# Tuning a nanobody against a sigma-70 region 4 protein

The target was an RNA polymerase sigma-70 region 4 domain-containing protein from Mammaliicoccus, possibly just one domain of it.

Target sequence: MTSILNDLKAYKWYQMSWIHEYKELENEYMRLLESLELITLEFDRWNKGDLFRKNNYVTVLQKKQELLLQKESVDIDIKLLKERMDNIVKVYSINNCLENKILILKHVEHKTLRQISEELGYSESYIRNKHAKIRKALNF

Starting nanobody, numbered sequentially along the chain: QLQLVESGGGLVQAGGSLRLSCTASGSIAIAGWFRQGPGKEREFVAVITWDTGRTYYVDSVKGRFTISRDNAKNTLYLQMNSLKSEDTAVYYCAAEEDVDDDEPYWGKGTRVTVSS

Modelled complex:
């Protein structure tokens, strides 16, 4: 009896460990989205903004082409990273423990703890306490 | 209050090996290792059940790292082989005295640096 409970607890450490890799990938994903926004803003400056007006036509065309190639590279990276993030969630959602349901709803689907409590059928107080304990145990 | 003291960290070249130890002051139900690399969040590495020796590993270390324990010495080990620069981190020992514990006890950590 006790050894089965120890095995389940050790498995839960493993099962919930995906959150660290997922959060790291999500941070990188958000940085790539910011980079894409900056590329878009710079393209607008060369396309019809101040840099279009201040530079000769050949320089403008060269910069616009350079930015379009950068955008394409960033778009590919974003797609690949999103696929990797989605695959992590798919793999680790197969075992439907309460702790993983809370982590997915909170950190992948970005629901409030109130929404999670309503969806799972627990008090908000219980879900809030459970989530706090998970975060402390996994240090995130 | 369970106390955990890690040792065995150091500087090692890529492809090398290190063995980490963690001595505990009391009873253990499960114990394991986590690591925190530069600029990264702490991540799970491995866990072992104290009674049966059942193990689980993060995929990135499977086949290279081995977690073990010595019940007589109340000591947890992590044998790290084929080390890579990505393994550079502070390694933390963690343990629970009882399956009813809601949170583990943590050691202070031991630094591992893998140079190329």
């Amino acid at each position: 009896m006790t050894s089965i409970l120890n095995d389940l607890k050790a498995y839960k450490w493993y099962q919930m460990s995906w959150i660290h890799e997922y959060k790291e990938l999500e941070n990188e994903y958000m940085r790539l989205l910011e980079s894409l926004e900056l590329i878009t803003l710079e393209f607008d400056r060369w396309n019809k903004g101040d840099l279009f007006r201040k530079n000769n036509y050949v320089t403008v065309l060269q910069k616009k082409q350079e930015l379009l190639l950068q955008k394409e590279s960033v778009d590919i990276d974003i797609k690949l990273l999103k696929e990797r993030m989605d695959n992590i969630v798919k793999v680790y959602s197969i075992n439907n423990c309460l702790e993983n349901k809370i982590l997915i709803l909170k950190h992948v689907e970005h629901k409030t703890l109130r929404q999670i409590s309503e969806e799972l059928g627990y008090s908000e107080s219980y879900i809030r306490n459970k989530h706090a304990k998970i975060r402390k145990a996994l240090n995130f | 209050q369970l106390q955990l003291v890690e040792s065995g960290g150091g500087l090692v070249q890529a492809g090398g090996s290190l063995r980490l130890s963690c001595t505990a002051s009391g009873s253990i139900a499960i114990a394991g290792w986590f690591r925190q690399g530069p600029g990264k969040e702490r991540e799970f590495v491995a866990v072992i059940t104290w009674d049966t020796g059942r193990t689980y590993y993060v995929d990135s270390v499977k086949g290279r790292f081995t977690i073990s324990r010595d019940n007589a010495k109340n000591t947890l080990y992590l044998q790290m082989n084929s080390l890579k620069s990505e393994d550079t981190a502070v390694y933390y020992c963690a343990a629970e005295e009882d399956v009813d514990d809601d949170e583990p006890y943590w050691g202070k950590g031991t630094r591992v640096t893998v140079s190329s």

All structures and effects on binding described here were computed, with none measured in the lab.

## Variant 1: G to R at 32, D to L at 98

Swapping G to R at nanobody position 32 and D to L at position 98 decreased predicted affinity. G32 had only grazed target W13, and D98 had no consistent partner. The variant could not be placed reliably, so the contacts left this loss unexplained.

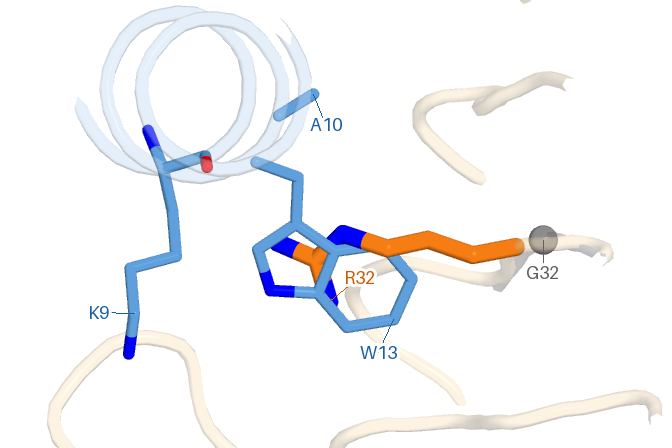
G to R at position 32, overlaid on the earlier pose near target K9, A10 and W13, with the old side chain gray, the new one orange and target residues blue. Throughout, dashed lines are the polar contacts of just the one model drawn; a bond that most other predictions lack is treated as absent in the text.

## Variant 2: T to S at 52, E to I at 96

Predicted affinity decreased with T to S at position 52 and E to I at position 96. T52 had hydrogen-bonded to target D7, while E96 had a salt bridge to target K9 and a hydrogen bond to target W13. With the new pose uncertain, neither swap could be singled out.

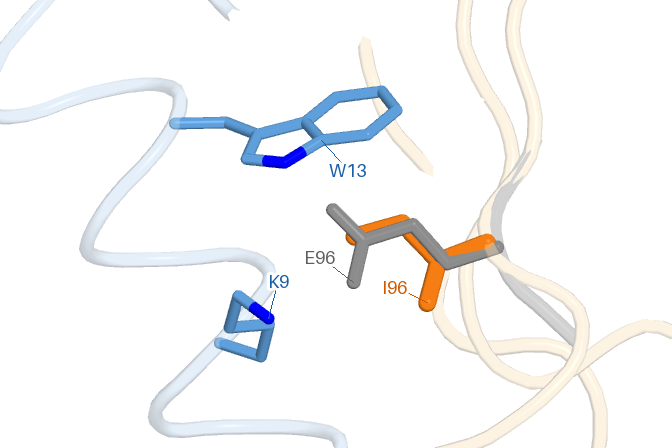
E to I at position 96, overlaid on the earlier pose beside target K9 and W13.

## Variant 3: D to W at 101, P to L at 104

Two swaps in the CDR3 loop, D to W at position 101 and P to L at position 104, decreased predicted affinity. D101 had made a backbone hydrogen bond with target K9, and P104 had rested against target W13 and A137. Losing the rigid proline may have loosened the loop, though no dependable pose emerged.

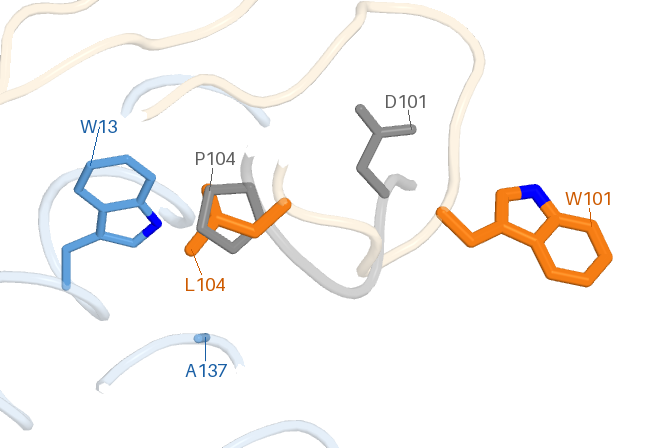
D to W at position 101 and P to L at position 104, with target W13 and A137.

## Variant 4: T to R at 49, D to S at 51

In CDR2, T to R at position 49 and D to S at position 51 brought a decrease in predicted affinity. T49 had nestled against target N6 and D7, while D51 touched target S3 and hydrogen-bonded to N6. Arginine may have been too long to sit so near that helix.

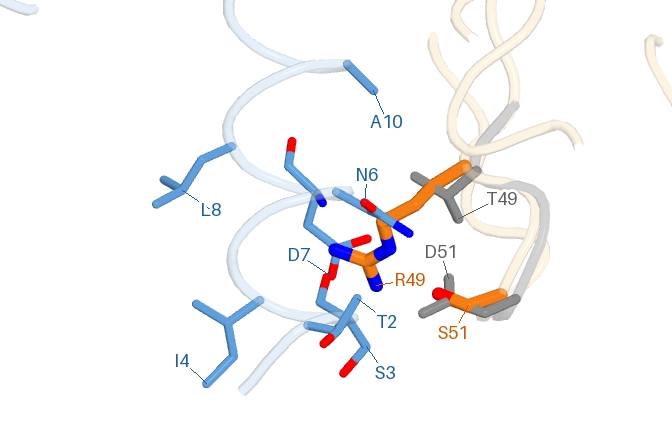
T to R at position 49 and D to S at position 51, overlaid on the earlier pose near target S3, N6 and D7.

## Variant 5: G to R at 32, R to K at 54

Swapping G to R at position 32 and R to K at position 54 increased predicted affinity, and both were carried forward in the new running best. R32, at the end of CDR1, lay against target W13, which glycine had hardly reached. K54 kept the positive charge and the contact with target D7.

Elsewhere, T49 gained a hydrogen bond to target D7, while I30 lost target A10 and W13, and nanobody F34 also left W13. Arginine stacks well on aromatic rings, which may have helped, but it had not been enough in variant 1, so the gain belonged to the pair.

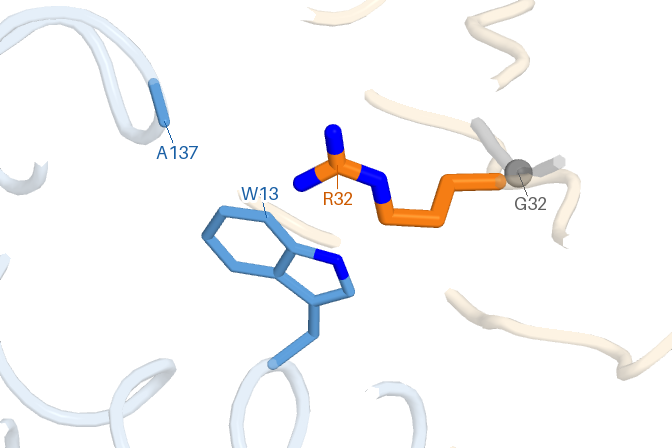
G to R at position 32, with target W13 and A137.

## Variant 6: T to S at 52, D to L at 98

With T to S at position 52 and D to L at position 98, predicted affinity decreased sharply from the running best. T52 had hydrogen-bonded to target D7, whereas D98 only brushed target K9. Serine had now appeared in two losses, hinting that threonine's methyl group helped orient its hydroxyl.

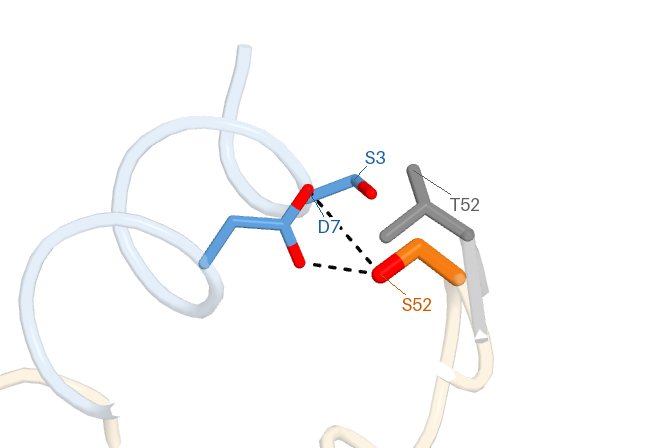
T to S at position 52, with target S3 and D7.

## Variant 7: V to I at 99, E to Q at 103

A large decrease in predicted affinity followed V to I at position 99 and E to Q at position 103. V99 had fitted against target L5 and K9, with a backbone hydrogen bond to the latter. E103 had formed a salt bridge with target K136. Either added bulk or lost charge could have been responsible.

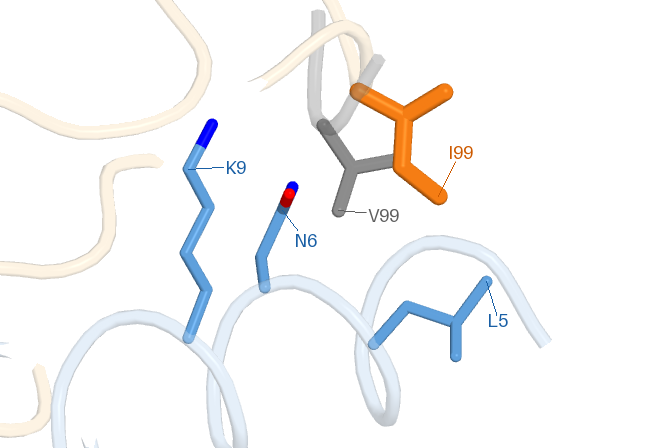
V to I at position 99, with target L5, N6 and K9.

## Variant 8: I to Q at 30, T to Y at 49

Changing I to Q at position 30 and T to Y at position 49 greatly decreased predicted affinity. I30 had leaned on target N6 and K9, while T49 touched N6 and hydrogen-bonded to target D7. The new arrangement was unclear, but glutamine offers less nonpolar surface, and tyrosine holds its hydroxyl much farther out.

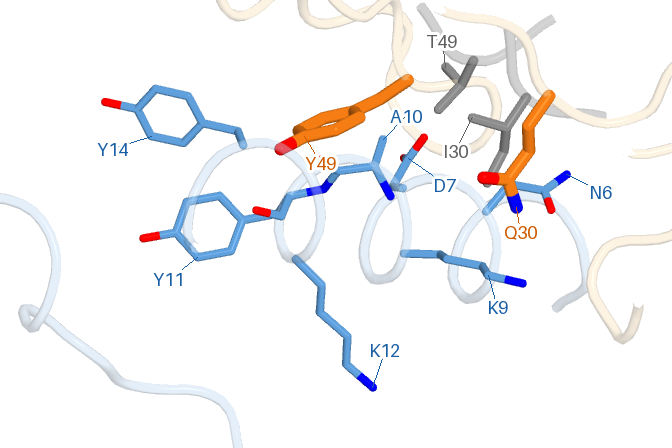
I to Q at position 30 and T to Y at position 49, overlaid on the earlier pose near target N6, D7 and K9.

## Variant 9: T to Y at 49, V to W at 99

Predicted affinity decreased steeply after T to Y at position 49 and V to W at position 99. Both original side chains were compact and sat against the target helix carrying L5, N6, D7 and K9. Two large aromatics plausibly crowded it.

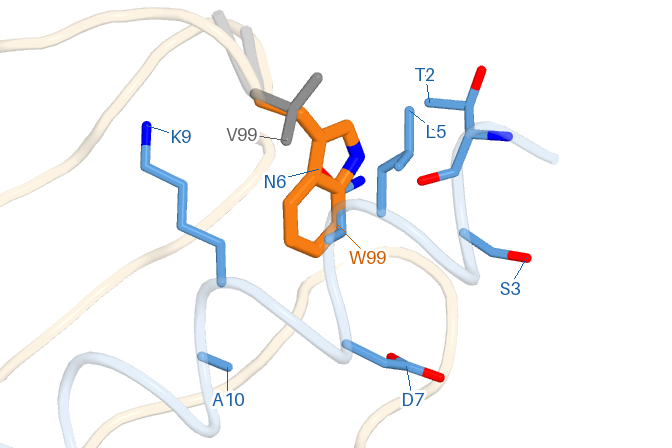
V to W at position 99, overlaid on the earlier pose near target L5, N6 and K9.

## Variant 10: R to G at 32, V to D at 99

Reverting R to G at position 32 while swapping V to D at position 99 decreased predicted affinity markedly. Glycine removed the side chain lying on target W13, and aspartate put a charge where valine had met target L5. Both may have cost packing.

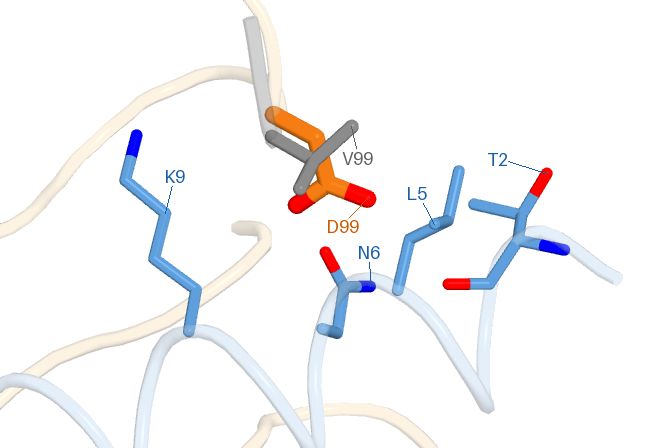
V to D at position 99, overlaid on the earlier pose near target L5, N6 and K9.

## Variant 11: R to G at 32, T to V at 49

Pairing R to G at position 32 with T to V at position 49 gave a large decrease in predicted affinity. Valine matches threonine's shape but lacks a hydroxyl to offer target D7. That may have mattered, although the arginine touching target W13 was removed at the same time.

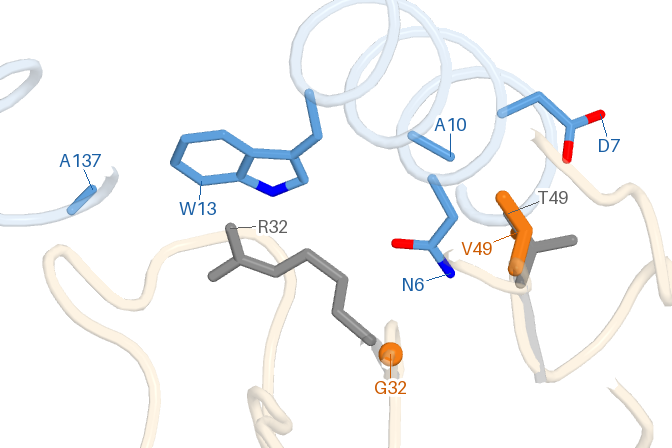
R to G at position 32 and T to V at position 49, overlaid on the earlier pose near target N6, D7 and W13.

## Variant 12: R to M at 32, D to E at 102

Predicted affinity decreased greatly with R to M at position 32 and D to E at position 102. Methionine has no positive charge to present to the ring of target W13. Glutamate kept the charge with which D102 had bridged to target K133, but its extra length may have disturbed that pairing.

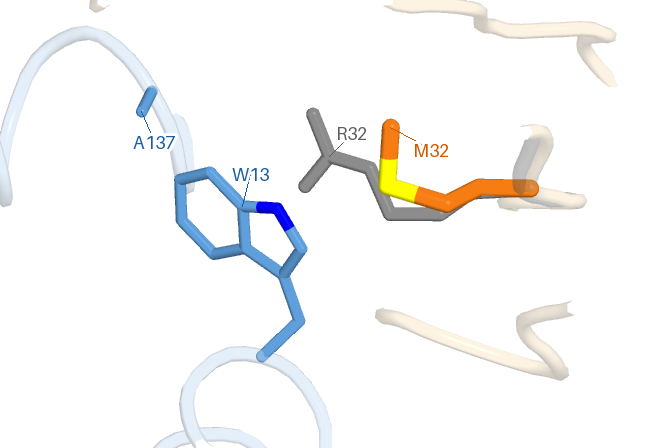
R to M at position 32, overlaid on the earlier pose beside target W13 and A137.

## Variant 13: T to I at 49, E to H at 96

The swaps T to I at position 49 and E to H at position 96 sharply decreased predicted affinity. Isoleucine's side chain cannot hydrogen-bond to target D7, and histidine's ring may have fitted poorly where E96 had met target K9 and W13. The pose was too uncertain to check either idea.

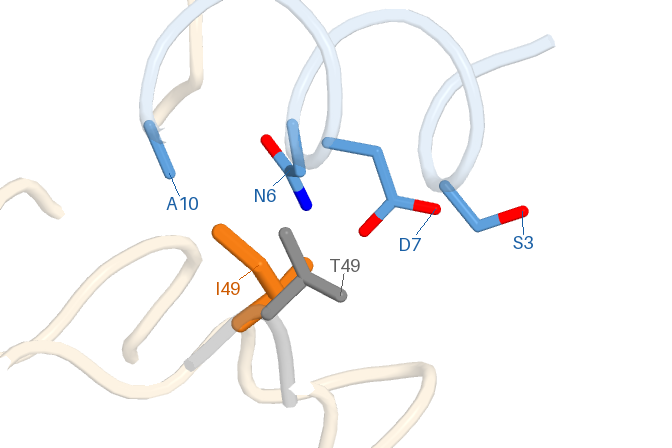
T to I at position 49, with target S3, N6, D7 and A10.

## Variant 14: T to D at 52, E to S at 103

After T to D at position 52 and E to S at position 103, predicted affinity decreased by a wide margin. Electrostatics offered a likely reason: aspartate put a negative charge where threonine had bonded to acidic target D7, and serine gave up the salt bridge to target K136.

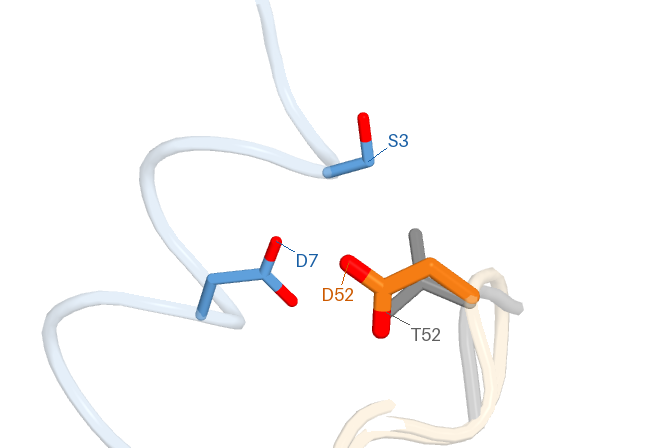
T to D at position 52, overlaid on the earlier pose beside target S3 and D7.

## Variant 15: I to V at 30, D to G at 51

Combining I to V at position 30 with D to G at position 51 decreased predicted affinity steeply. Valine may have been too short to preserve the contacts with target N6 and K9. D51 had only skimmed target S3 and N6 in the running best, but glycine could have made CDR2 floppier.

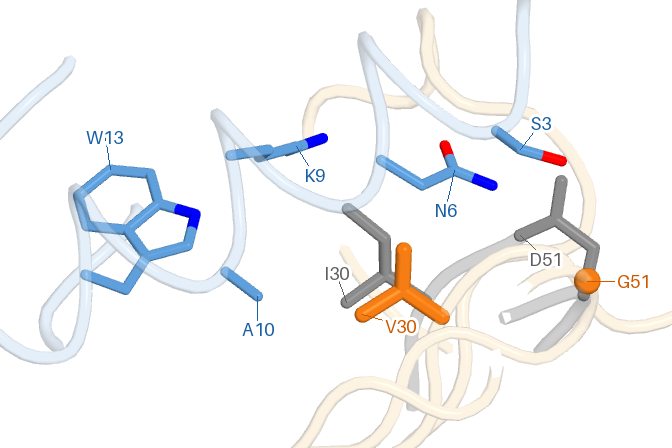
I to V at position 30 and D to G at position 51, with target S3, N6 and K9.

## Variant 16: T to L at 49, V to W at 99

Predicted affinity decreased with T to L at position 49 and V to W at position 99. No reliable pose was found, but leucine offered no hydroxyl for target D7, and tryptophan was perhaps too bulky for the spot beside target L5 and K9.

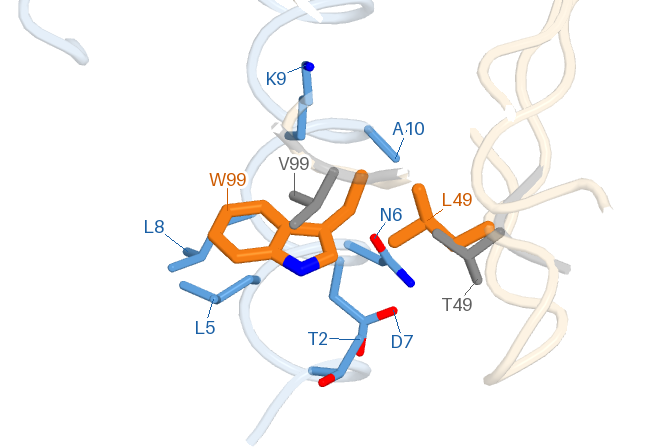
T to L at position 49 and V to W at position 99, overlaid on the earlier pose near target L5, D7 and K9.

## Variant 17: E to I at 96, D to L at 98

Changing E to I at position 96 and D to L at position 98 greatly increased predicted affinity, making this the running best. I96 gave up glutamate's salt bridge to target K9 and hydrogen bond to target W13, and instead lay against both. D98 had only brushed K9, and L98 found no lasting partner.

Nanobody D102 picked up a salt bridge to target K9, and I30 regained target A10 and W13, while nanobody V47 and Y56 lost touch with A10. Isoleucine plausibly suited the tryptophan ring and the lysine's hydrocarbon stem, with D102 balancing the charge. Yet each swap had appeared in earlier losses, so the benefit seemed to depend on the surrounding sequence.

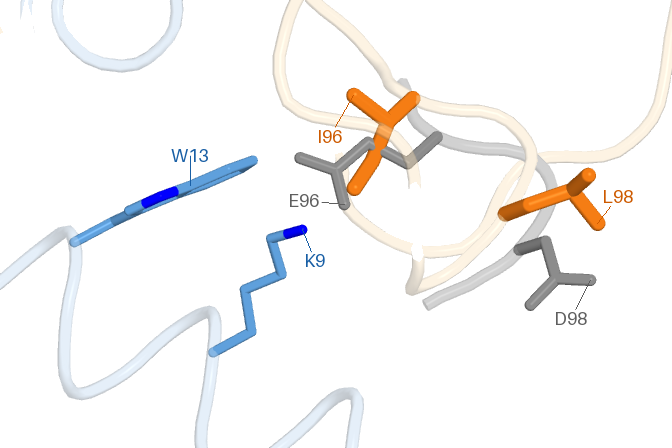
E to I at position 96 and D to L at position 98, with target K9 and W13.

## The final design

Variant 17 was the overall best, with a confidently modelled interface and a large increase in predicted affinity over the start. It carried G to R at position 32, R to K at position 54, E to I at position 96 and D to L at position 98.

Final sequence: QLQLVESGGGLVQAGGSLRLSCTASGSIAIARWFRQGPGKEREFVAVITWDTGKTYYVDSVKGRFTISRDNAKNTLYLQMNSLKSEDTAVYYCAAIELVDDDEPYWGKGTRVTVSS

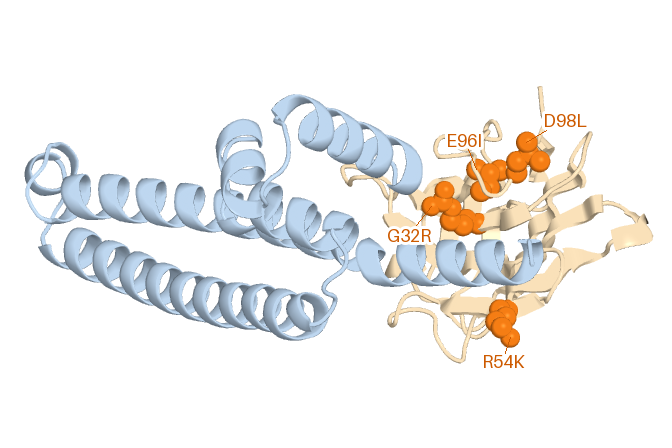
The final complex, with the target pale blue, the nanobody pale orange and side chains that differ from the start as orange spheres.

## What this target wants from a binder

The predictions favored covering target K9 and W13 with nonpolar I30 and I96, alongside R32, which in the final model lay on W13 and hydrogen-bonded to the backbone of target A137. They also favored compact V99 beside target L5 and N6, and acidic D102 and E103 near target K9, K133 and K136.

Around target D7, the preferred partners were small hydrogen-bonding threonines at positions 49 and 52, with positive K54 nearby. The nanobody's aromatic F44 and Y56 covered target Y14, though neither was varied.

The predictions argued against bulky or purely nonpolar residues at position 49, serine or aspartate at 52, larger or charged residues at 99, and removing the charge at 103. Because every swap was tested with a partner, these preferences remain inferences about combinations.